Reading a nanobody interface, one substitution at a time

An aspartate with a full negative charge sits on an exposed helix of this target, with an asparagine right after it. Much of the starting binder's second loop gathers around that pair. The target is a DUF4830 domain-containing protein from Pseudomonadota, and the binder is a nanobody, a single antibody domain that reaches its target mostly through three loops: CDR1, CDR2 and CDR3. Every structure and every binding effect described here is calculated; nothing has been measured in a laboratory.

Target sequence: MKYLVATLLLMLLTSCASLPSPQQAAAADYGSYPSNYEQVVKAYYDNTLKDPSSAQYRDIALPKQFWLGNRFTGAQYGYMVCVTLNAKNSYGAYIGFQTDGLLIRDGVVIQYVPKGDWFGKQMC
Starting nanobody sequence: QVQLVESGGGSVQAGGSLRLSCAASGVTFSDYILGWFRQAPGKQREFVAAISGRTGRTYYADSVKGRFTITRDNAKNTMYLQMDSLKPEDTAVYYCNAYRFRRGQPPSAYWGQGTQVTVSS

Modelled complex:
């Protein structure tokens, strides 16, 4: 039983993720370039917005190789698309244009970065 | 457990048609973005088509617009890709996919095993 407790404690300690060094990030696998990124972005918001028919897209930037993470979740590698859009909230009012980040890996959105803000750092 | 199973692949001459099916278990399509991707030998996997399970709106890669049609049948928990006017360039393994992302939840993404489509000239 003490080996089970020690093993569980060791697994908890080893579950803390390390952020990549610049060399590790440069060598990482970012997946396929999302050549149809505009359609991936629009499909994402069609599924997630309160009123997707109200969506107004001002800009959908070209995908850039990017990673996101923290010391608890580790790194996610993909292509960041910064998208500027406006849509109605649950009260039927437009919230104003904002720029979000969407991290795309192999054609799917794996992270949403509202207002481009990732733990206080502006990514878009 | 979630499973996606493709079927309907095969060989066809250029100009022909095929209909792919993706049968799902363990997911409710209305929560997901449903899609088809393809991978030719020596190439990266690329987007082909998507349909929002929530709204039914469809999205297509430029290379397949007007030739391919994605549909779903929520009652059968199955989506389809009708492929018309097939070209040798459409030769690939086709994968179905279902994914969603919700703030505060882990991402959920599922892939089928793939079905081969071969278009001969």
């Amino acid at each position: 039983m003490k080996y089970l407790v020690a093993t569980l404690l060791l697994m908890l300690l080893t579950s803390c993720a390390s952020l990549p060094s610049p060399q590790q990030a440069a060598a990482a696998d970012y997946g396929s370039y999302p050549s149809n990124y505009e359609q991936v972005v629009k499909a994402y918001y069609d599924n997630t917005l309160k009123d997707p028919s109200s969506a107004q897209y001002r800009d959908i930037a070209l995908p850039k190789q990017f990673w996101l993470g923290n010391r608890f979740t580790g790194a996610q590698y993909g292509y960041m698309v910064c998208v500027t859009l406006n849509a109605k909230n649950s009260y039927g009012a437009y919230i104003g244009f904002q720029t979000d980040g969407l991290l795309i890996r192999d054609g799917v959105v794996i992270q949403y970065v509202p207002k481009g803000d990732w733990f206080g750092k502006q990514m878009c | 457990q979630v499973q996606l199973v493709e079927s309907g692949g095969g060989s066809v001459q250029a100009g022909g048609s095929l209909r792919l099916s993706c049968a799902a278990s363990g997911v409710t399509f209305s929560d997901y973005i449903l899609g088809w991707f393809r991978q030719a030998p020596g190439k990266q996997r690329e987007f082909v088509a998507a349909i929002s399970g929530r709204t039914g709106r469809t999205y297509y890669a430029d290379s397949v617009k007007g030739r391919f049609t994605i549909t779903r049948d929520n009652a059968k928990n199955t989506m389809y890709l009708q492929m018309d006017s097939l070209k040798p360039e459409d030769t690939a393994v086709y994968y179905c996919n279902a994914y969603r992302f919700r703030r505060g939840q882990p991402p959920s993404a599922y892939w089928g095993q793939g079905t081969q489509v071969t278009v001969s000239s």

Residues are numbered straight along each chain, not by an antibody scheme. The aspartate is the target's D46 and its neighbor is N47. Close by on the helix are K42, A43 and Y44. The other half of the site is a strand, V108 to Y112, largely nonpolar. In the starting model, the binder's CDR2 residues S52, T55 and R57 engage D46, Y59 covers Q39, K42 and A43, and the CDR3 residues Y99 and F101 lie along the strand. Framework residue F47 rests on N36 and Q39. This design is the first current lead, and each mutant below is compared with the current lead of its moment.

What if the arginine in the middle of CDR2 becomes a neutral amide, R54→Q? Predicted affinity decreases greatly, and R54 stays. In the current lead, the R54 side chain hydrogen-bonds to the target backbone at N47, L49 and K50 and lies against N47 and P52. With Q54 the model finds no placement it can trust. Glutamine is shorter and uncharged, so it probably cannot replace that set of bonds.

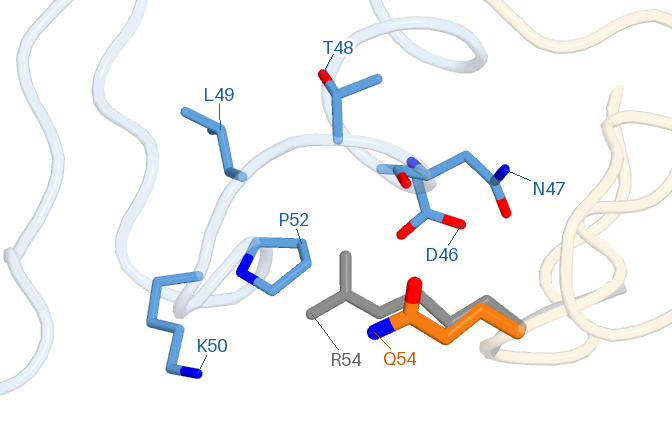
Close-up of R54→Q with target residues D46, N47, T48, L49, K50 and P52; the old side chain is gray, the new one orange and the target blue. Here and below, any dashes link polar atoms that lie close in one sampled model; the discussion ignores those that don't recur across predictions.

Does the tyrosine near the start of CDR3 need its hydroxyl? Y99→F removes only that group. Predicted affinity decreases greatly, so Y99 remains. The tyrosine sits against V108 and V109 on the target strand, while F99 gives no reliable pose. The ring is unchanged, so the hydroxyl seems to matter, though the listed contacts do not show what it does.

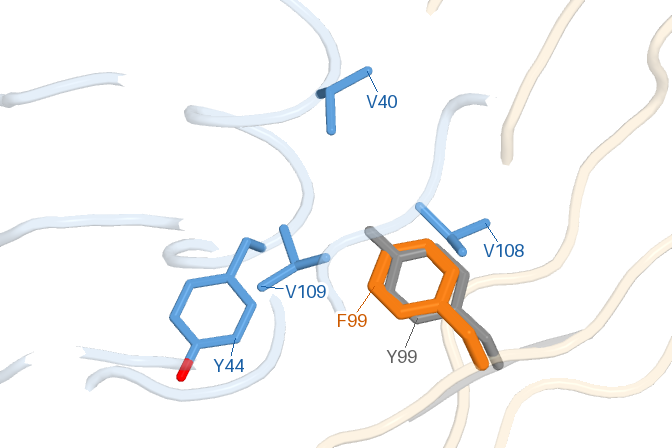
Close-up of Y99→F with target residues V40, Y44, V108 and V109.

Can a small residue late in CDR3 be made larger and polar, as in A109→Q? Predicted affinity decreases greatly, and the alanine is kept. A109 has no lasting contact with the target, so no direct interaction is being lost. The mutant's binding pose is simply unreliable, perhaps because the longer side chain fits poorly where a small one sat.

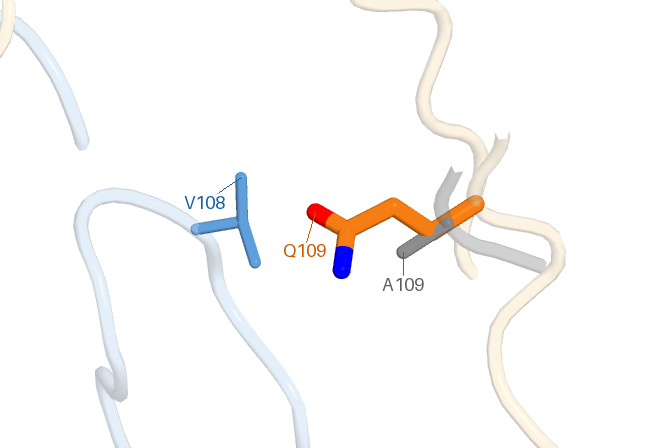
Close-up of A109→Q with target residue V108.

Would histidine serve at position 54, in the substitution R54→H? Again predicted affinity decreases greatly, and the current lead is unchanged. The arginine's bonds to the backbone of N47, L49 and K50 disappear, and H54 only grazes D46 and N47. Histidine's shorter side chain likely falls short of the backbone that arginine reaches.

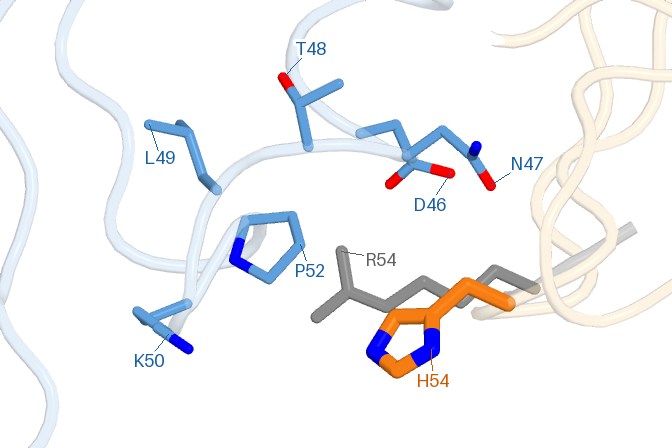
Close-up of R54→H with target residues D46, N47, T48, L49, K50 and P52.

What follows when two CDR2 neighbors change together, R57→Y and Y59→V? Predicted affinity decreases greatly, and neither substitution is kept. Before, R57 paired its positive charge with D46, and Y59 covered Q39, K42 and A43. Neither new residue has a dependable position. The pair gives up a charge and an aromatic ring at once, which may explain the loss, but this mutant cannot say which matters more.

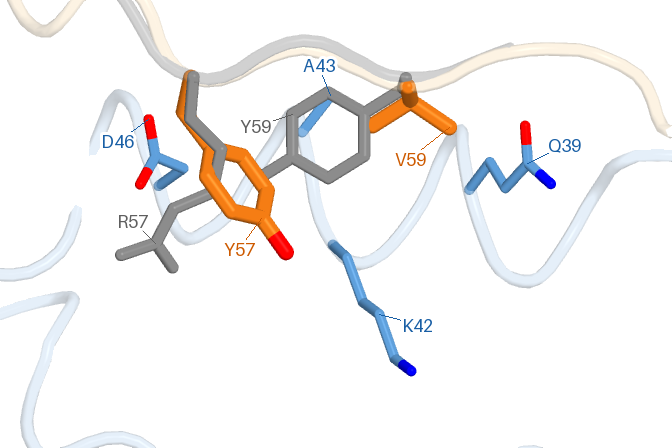
Close-up of R57→Y and Y59→V, with the mutant laid onto the earlier design's pose, and target residues Q39, K42, A43 and D46.

In CDR1, what does trading an acid for a small polar residue do, as in D31→S? Predicted affinity increases, and S31 becomes part of the current lead. The contacts hardly differ: D31 and S31 both touch the target's N47 only lightly. One plausible reason is charge, since N47 is next to D46 and a second negative group nearby would be unwelcome.

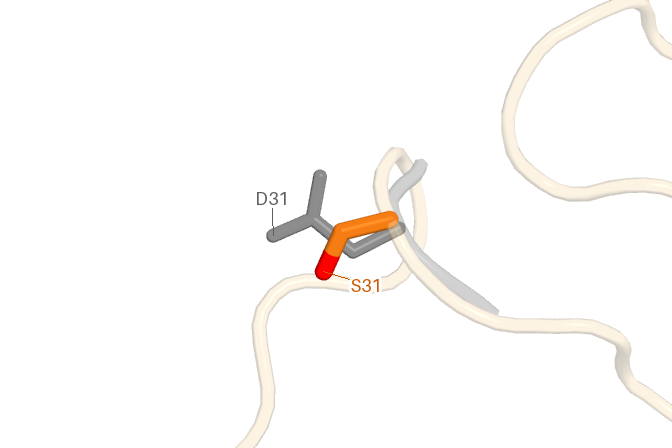
Close-up of D31→S, with no target residue close enough to be drawn.

Is one positive charge as good as another beside D46? R57→K tests this on the new lead. Predicted affinity decreases, so R57 stays. The arginine both lies against D46 and forms a salt bridge with it; K57 keeps the first contact but not the second. I33 also loses its contact with Y44. The weaker pairing with D46 is a likely contributor.

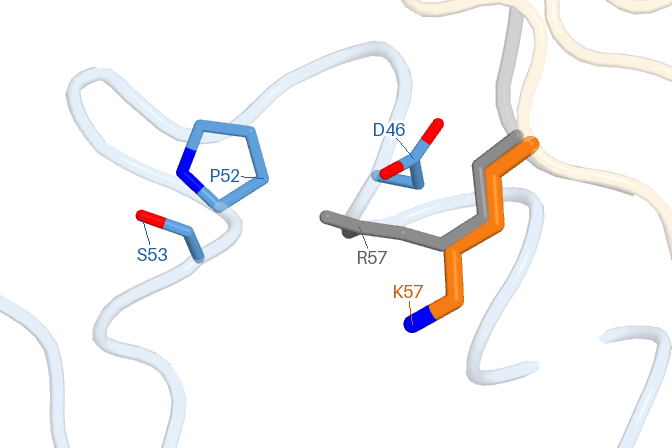
Close-up of R57→K with target residues D46, P52 and S53.

Can the base of CDR3 accept an acid, N97→E? Predicted affinity decreases greatly, and N97 is retained. The asparagine makes only slight contact with the target's V108, and E97 yields no pose worth trusting. A negative charge gains little beside a nonpolar valine, which may be part of the problem.

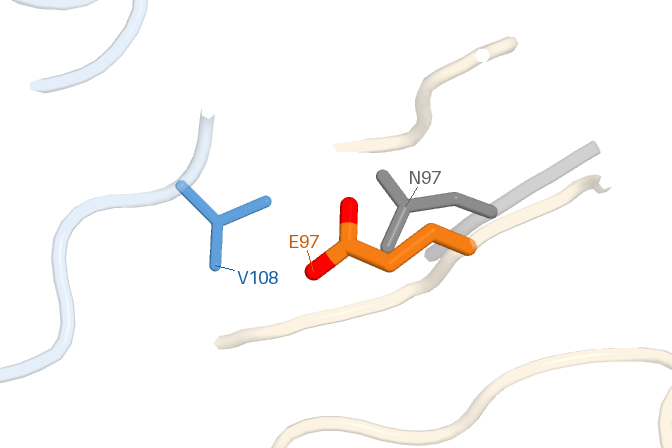
Close-up of N97→E with target residue V108.

What if CDR3 loses one ring and gains another, through Y99→V and G104→F? Predicted affinity decreases greatly, and both substitutions are dropped. V99 makes only light contact with N47 and V108, where Y99 had rested on V108 and V109. F104 does find Y112 and P114, and F101 picks up contacts with N47 and V108. Yet I33 loses Y44, R54 loses its packing on N47, and R57 loses D46. The smaller side chain at 99 may leave the strand poorly covered, but the two changes cannot be separated here.

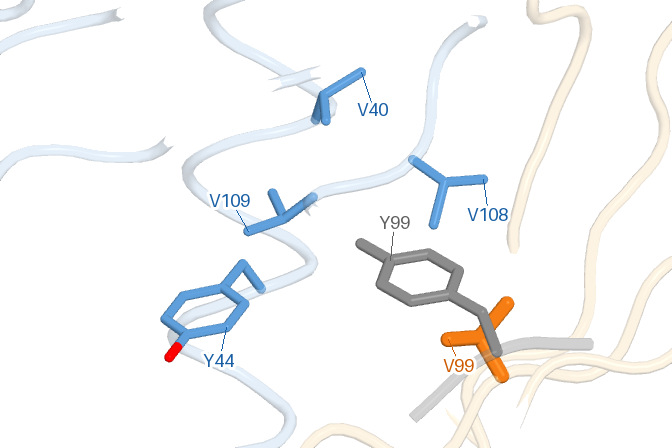
Close-up of Y99→V with target residues V40, Y44, V108 and V109.

And a flexible, unbranched side chain at that glycine, alone this time: G104→M? Predicted affinity decreases, and the glycine stays. Neither G104 nor M104 holds a steady contact with the target, so the interface offers no direct explanation. Glycine allows backbone shapes that other residues disfavor, and the loop may rely on that.

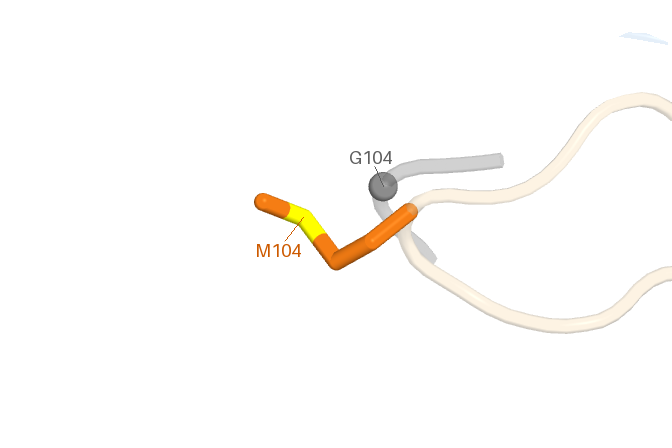
Close-up of G104→M, with no target residue close enough to be drawn.

Does Y99→F fare differently now that S31 is in place? It does not: predicted affinity decreases greatly, and the tyrosine remains. This time the model places F99 against V108 and V109, just as Y99 was. Elsewhere, F101 loses I110 and R103 loses Y112, while the backbone of R45 gains a hydrogen bond to S32. With the ring's own contacts intact, the missing hydroxyl is again the suspect, by a route the contacts leave unclear.

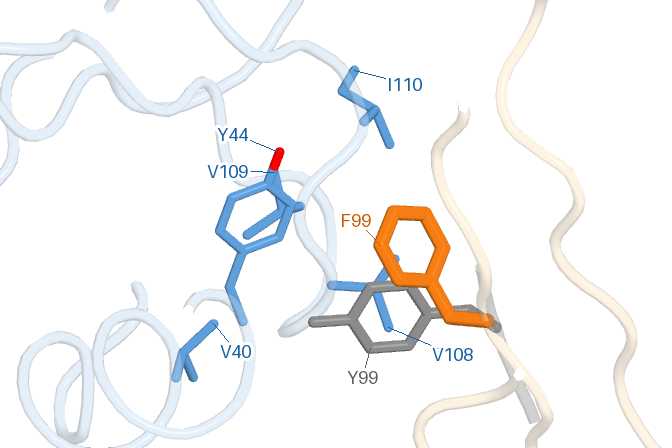
Close-up of Y99→F with target residues V40, Y44, V108, V109 and I110.

What happens if the acid returns to CDR1 while a hydroxyl is added in CDR3, S31→D with F101→Y? Predicted affinity decreases, and the current lead keeps S31 and F101. D31 gains a backbone hydrogen bond to N47, but Y101 holds only Y44, where F101 had also covered I110, Q111 and Y112. Y99 loses V109 and R103 loses Y112. The thinner cover on the strand probably hurts, although the restored acid may share the blame.

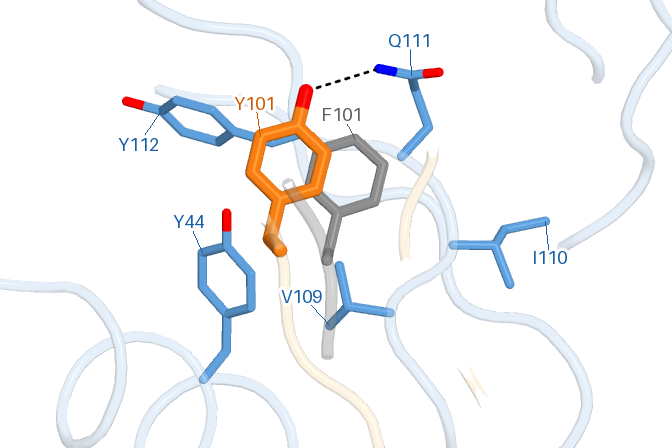
Close-up of F101→Y with target residues Y44, V109, I110, Q111 and Y112.

Does position 101 need an aromatic ring at all? F101→L replaces it with a branched aliphatic chain. Predicted affinity increases, and L101 joins the current lead. Leucine keeps Y44, I110, Q111 and Y112 and adds V109. F47 also reaches V40, and the backbones of R45 and D62 bond to S32 and N36, while Y59 loses its bond to the backbone of K42. A compact nonpolar side chain seems to suit this mostly nonpolar strand.

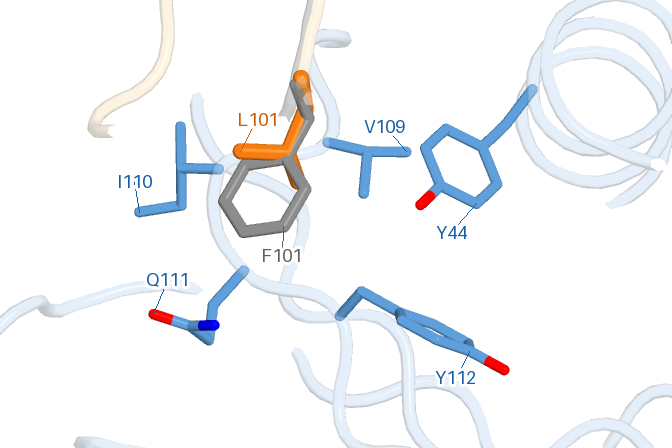
Close-up of F101→L with target residues Y44, V109, I110, Q111 and Y112.

How does the design respond to T58→A in CDR2 combined with P107→L in CDR3? Predicted affinity increases, and both substitutions are carried forward. Position 58 has no steady target contact before or after, and L107 rests on I110 just as P107 did. The contacts therefore do not explain the gain, and the two changes must share the credit.

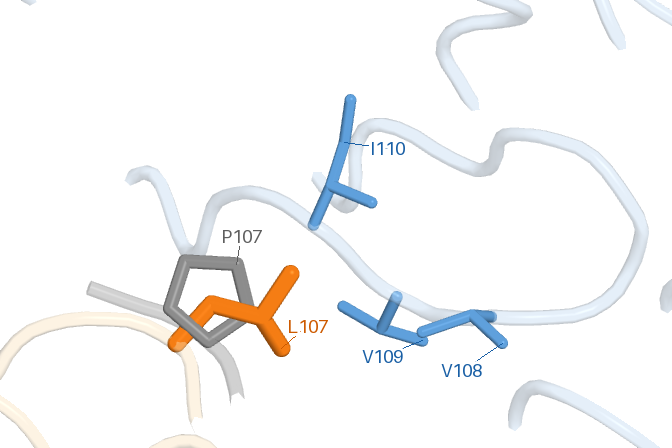
Close-up of P107→L with target residues V108, V109 and I110.

Can I33→L in CDR1 and Y59→F in CDR2 be made together? Predicted affinity is about the same, and the current lead stays as it is. L33 keeps A43 and N47 but loses Y44. F59 still covers K42, A43 and D46, without the tyrosine's bond to D46 or its contact with Q39; S52 loses its bond to D46 too. In return, the Y99 side chain bonds to the backbone of V109, and the backbone of L101 bonds to Y44. These gains and losses may roughly cancel.

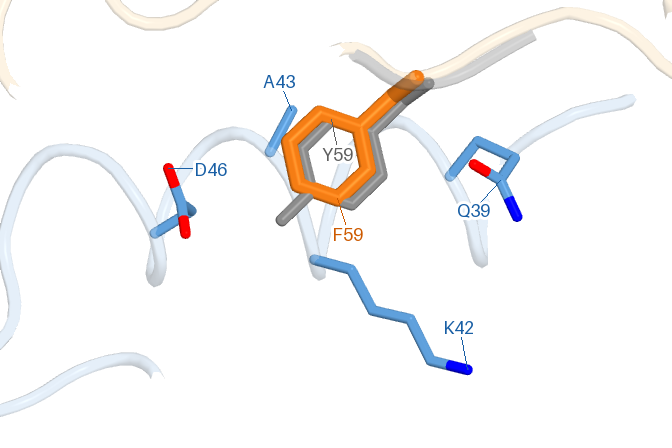
Close-up of Y59→F with target residues Q39, K42, A43 and D46.

Is the positive charge at the tip of CDR3 useful, or would R103→I do as well? Predicted affinity barely moves, and R103 is kept. The arginine lies against Y112 and P114; the isoleucine keeps Y112 and gives up P114. No charged partner is seen for R103, which may be why losing its charge costs so little.

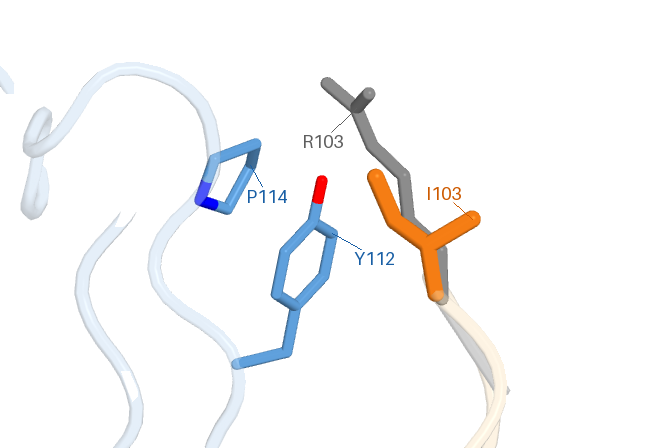
Close-up of R103→I with target residues Y112 and P114.

With CDR3 now altered, does R57→K still matter? Predicted affinity stays level, and R57 is retained. In this lead the arginine lies against D46 without the earlier salt bridge, and K57 makes the same contact. With no salt bridge to lose, the exchange may be close to even.

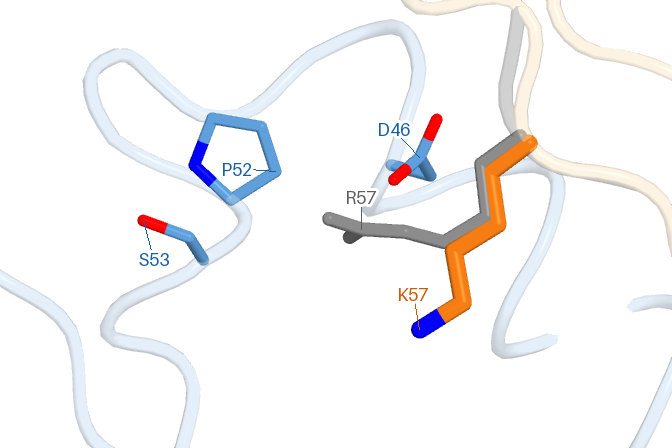
Close-up of R57→K with target residues D46, P52 and S53.

What if CDR2 becomes greasier while CDR3 regains a ring, by T55→I and L101→Y? Predicted affinity decreases, and neither substitution is adopted. I55 loses the threonine's hydrogen bond to D46, though it still touches D46 and adds P52. Y101 gains T48 and a bond to the backbone of V109 but gives up I110, Q111 and Y112. F47 loses V40, S52 loses its bond to D46, and Y99 loses V109. A nonpolar side chain cannot answer D46's charge, which may count against I55, but the effects of the two changes remain tangled.

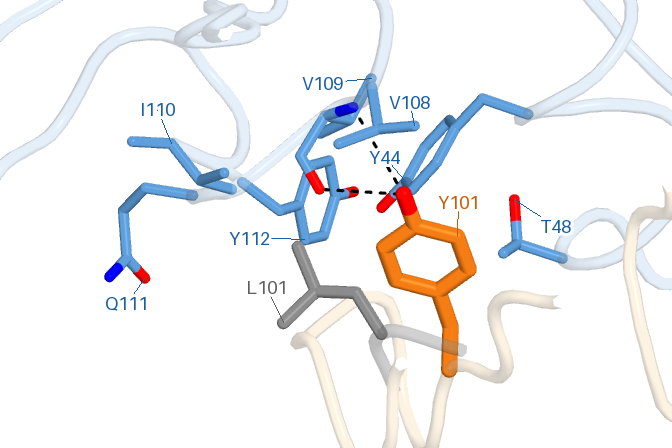
Close-up of L101→Y with target residues Y44, T48, V108, V109, I110, Q111 and Y112.

The overall best is therefore the design carrying D31→S, T58→A, F101→L and P107→L, and its predicted affinity is far higher than that of the starting nanobody.

Final nanobody sequence: QVQLVESGGGSVQAGGSLRLSCAASGVTFSSYILGWFRQAPGKQREFVAAISGRTGRAYYADSVKGRFTITRDNAKNTMYLQMDSLKPEDTAVYYCNAYRLRRGQPLSAYWGQGTQVTVSS

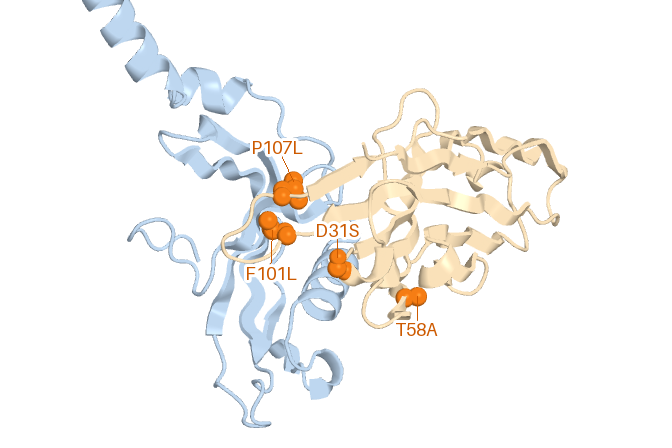
The whole final complex, with the target in pale blue, the binder in pale orange and the side chains that differ from the start as orange spheres.

What does this target want from a binder? Around D46 and N47, the predictions favor polar CDR2 side chains that can hydrogen-bond. R54 is the clearest case, since both glutamine and histidine cost a great deal there. S52 and T55 bond to D46 in the final model; T55 was tested only alongside another change, and S52 not at all. At 57 a positive charge is the sensible choice, with arginine ahead of lysine in one setting and level with it in another. An aromatic ring at 59 covers the helix, and phenylalanine appears tolerable there when paired with I33→L.

Along the strand from V108 to Y112, the predictions favor tyrosine at 99, hydroxyl included, and leucine at 101. Tyrosine at 101 appears only in weaker mutants, each with a second change, so the case against it is suggestive. Leucine at 107 is a reasonable choice, its credit shared with alanine at 58. Position 103 seems forgiving.

Some things are best avoided: an acid at 97, glutamine at 109, and methionine at 104, where phenylalanine also did poorly in a double change. An acid at 31 looks unhelpful as well. Several of these positions scarcely touch the target, a reminder that a loop residue can matter to the predicted fit without being a contact itself.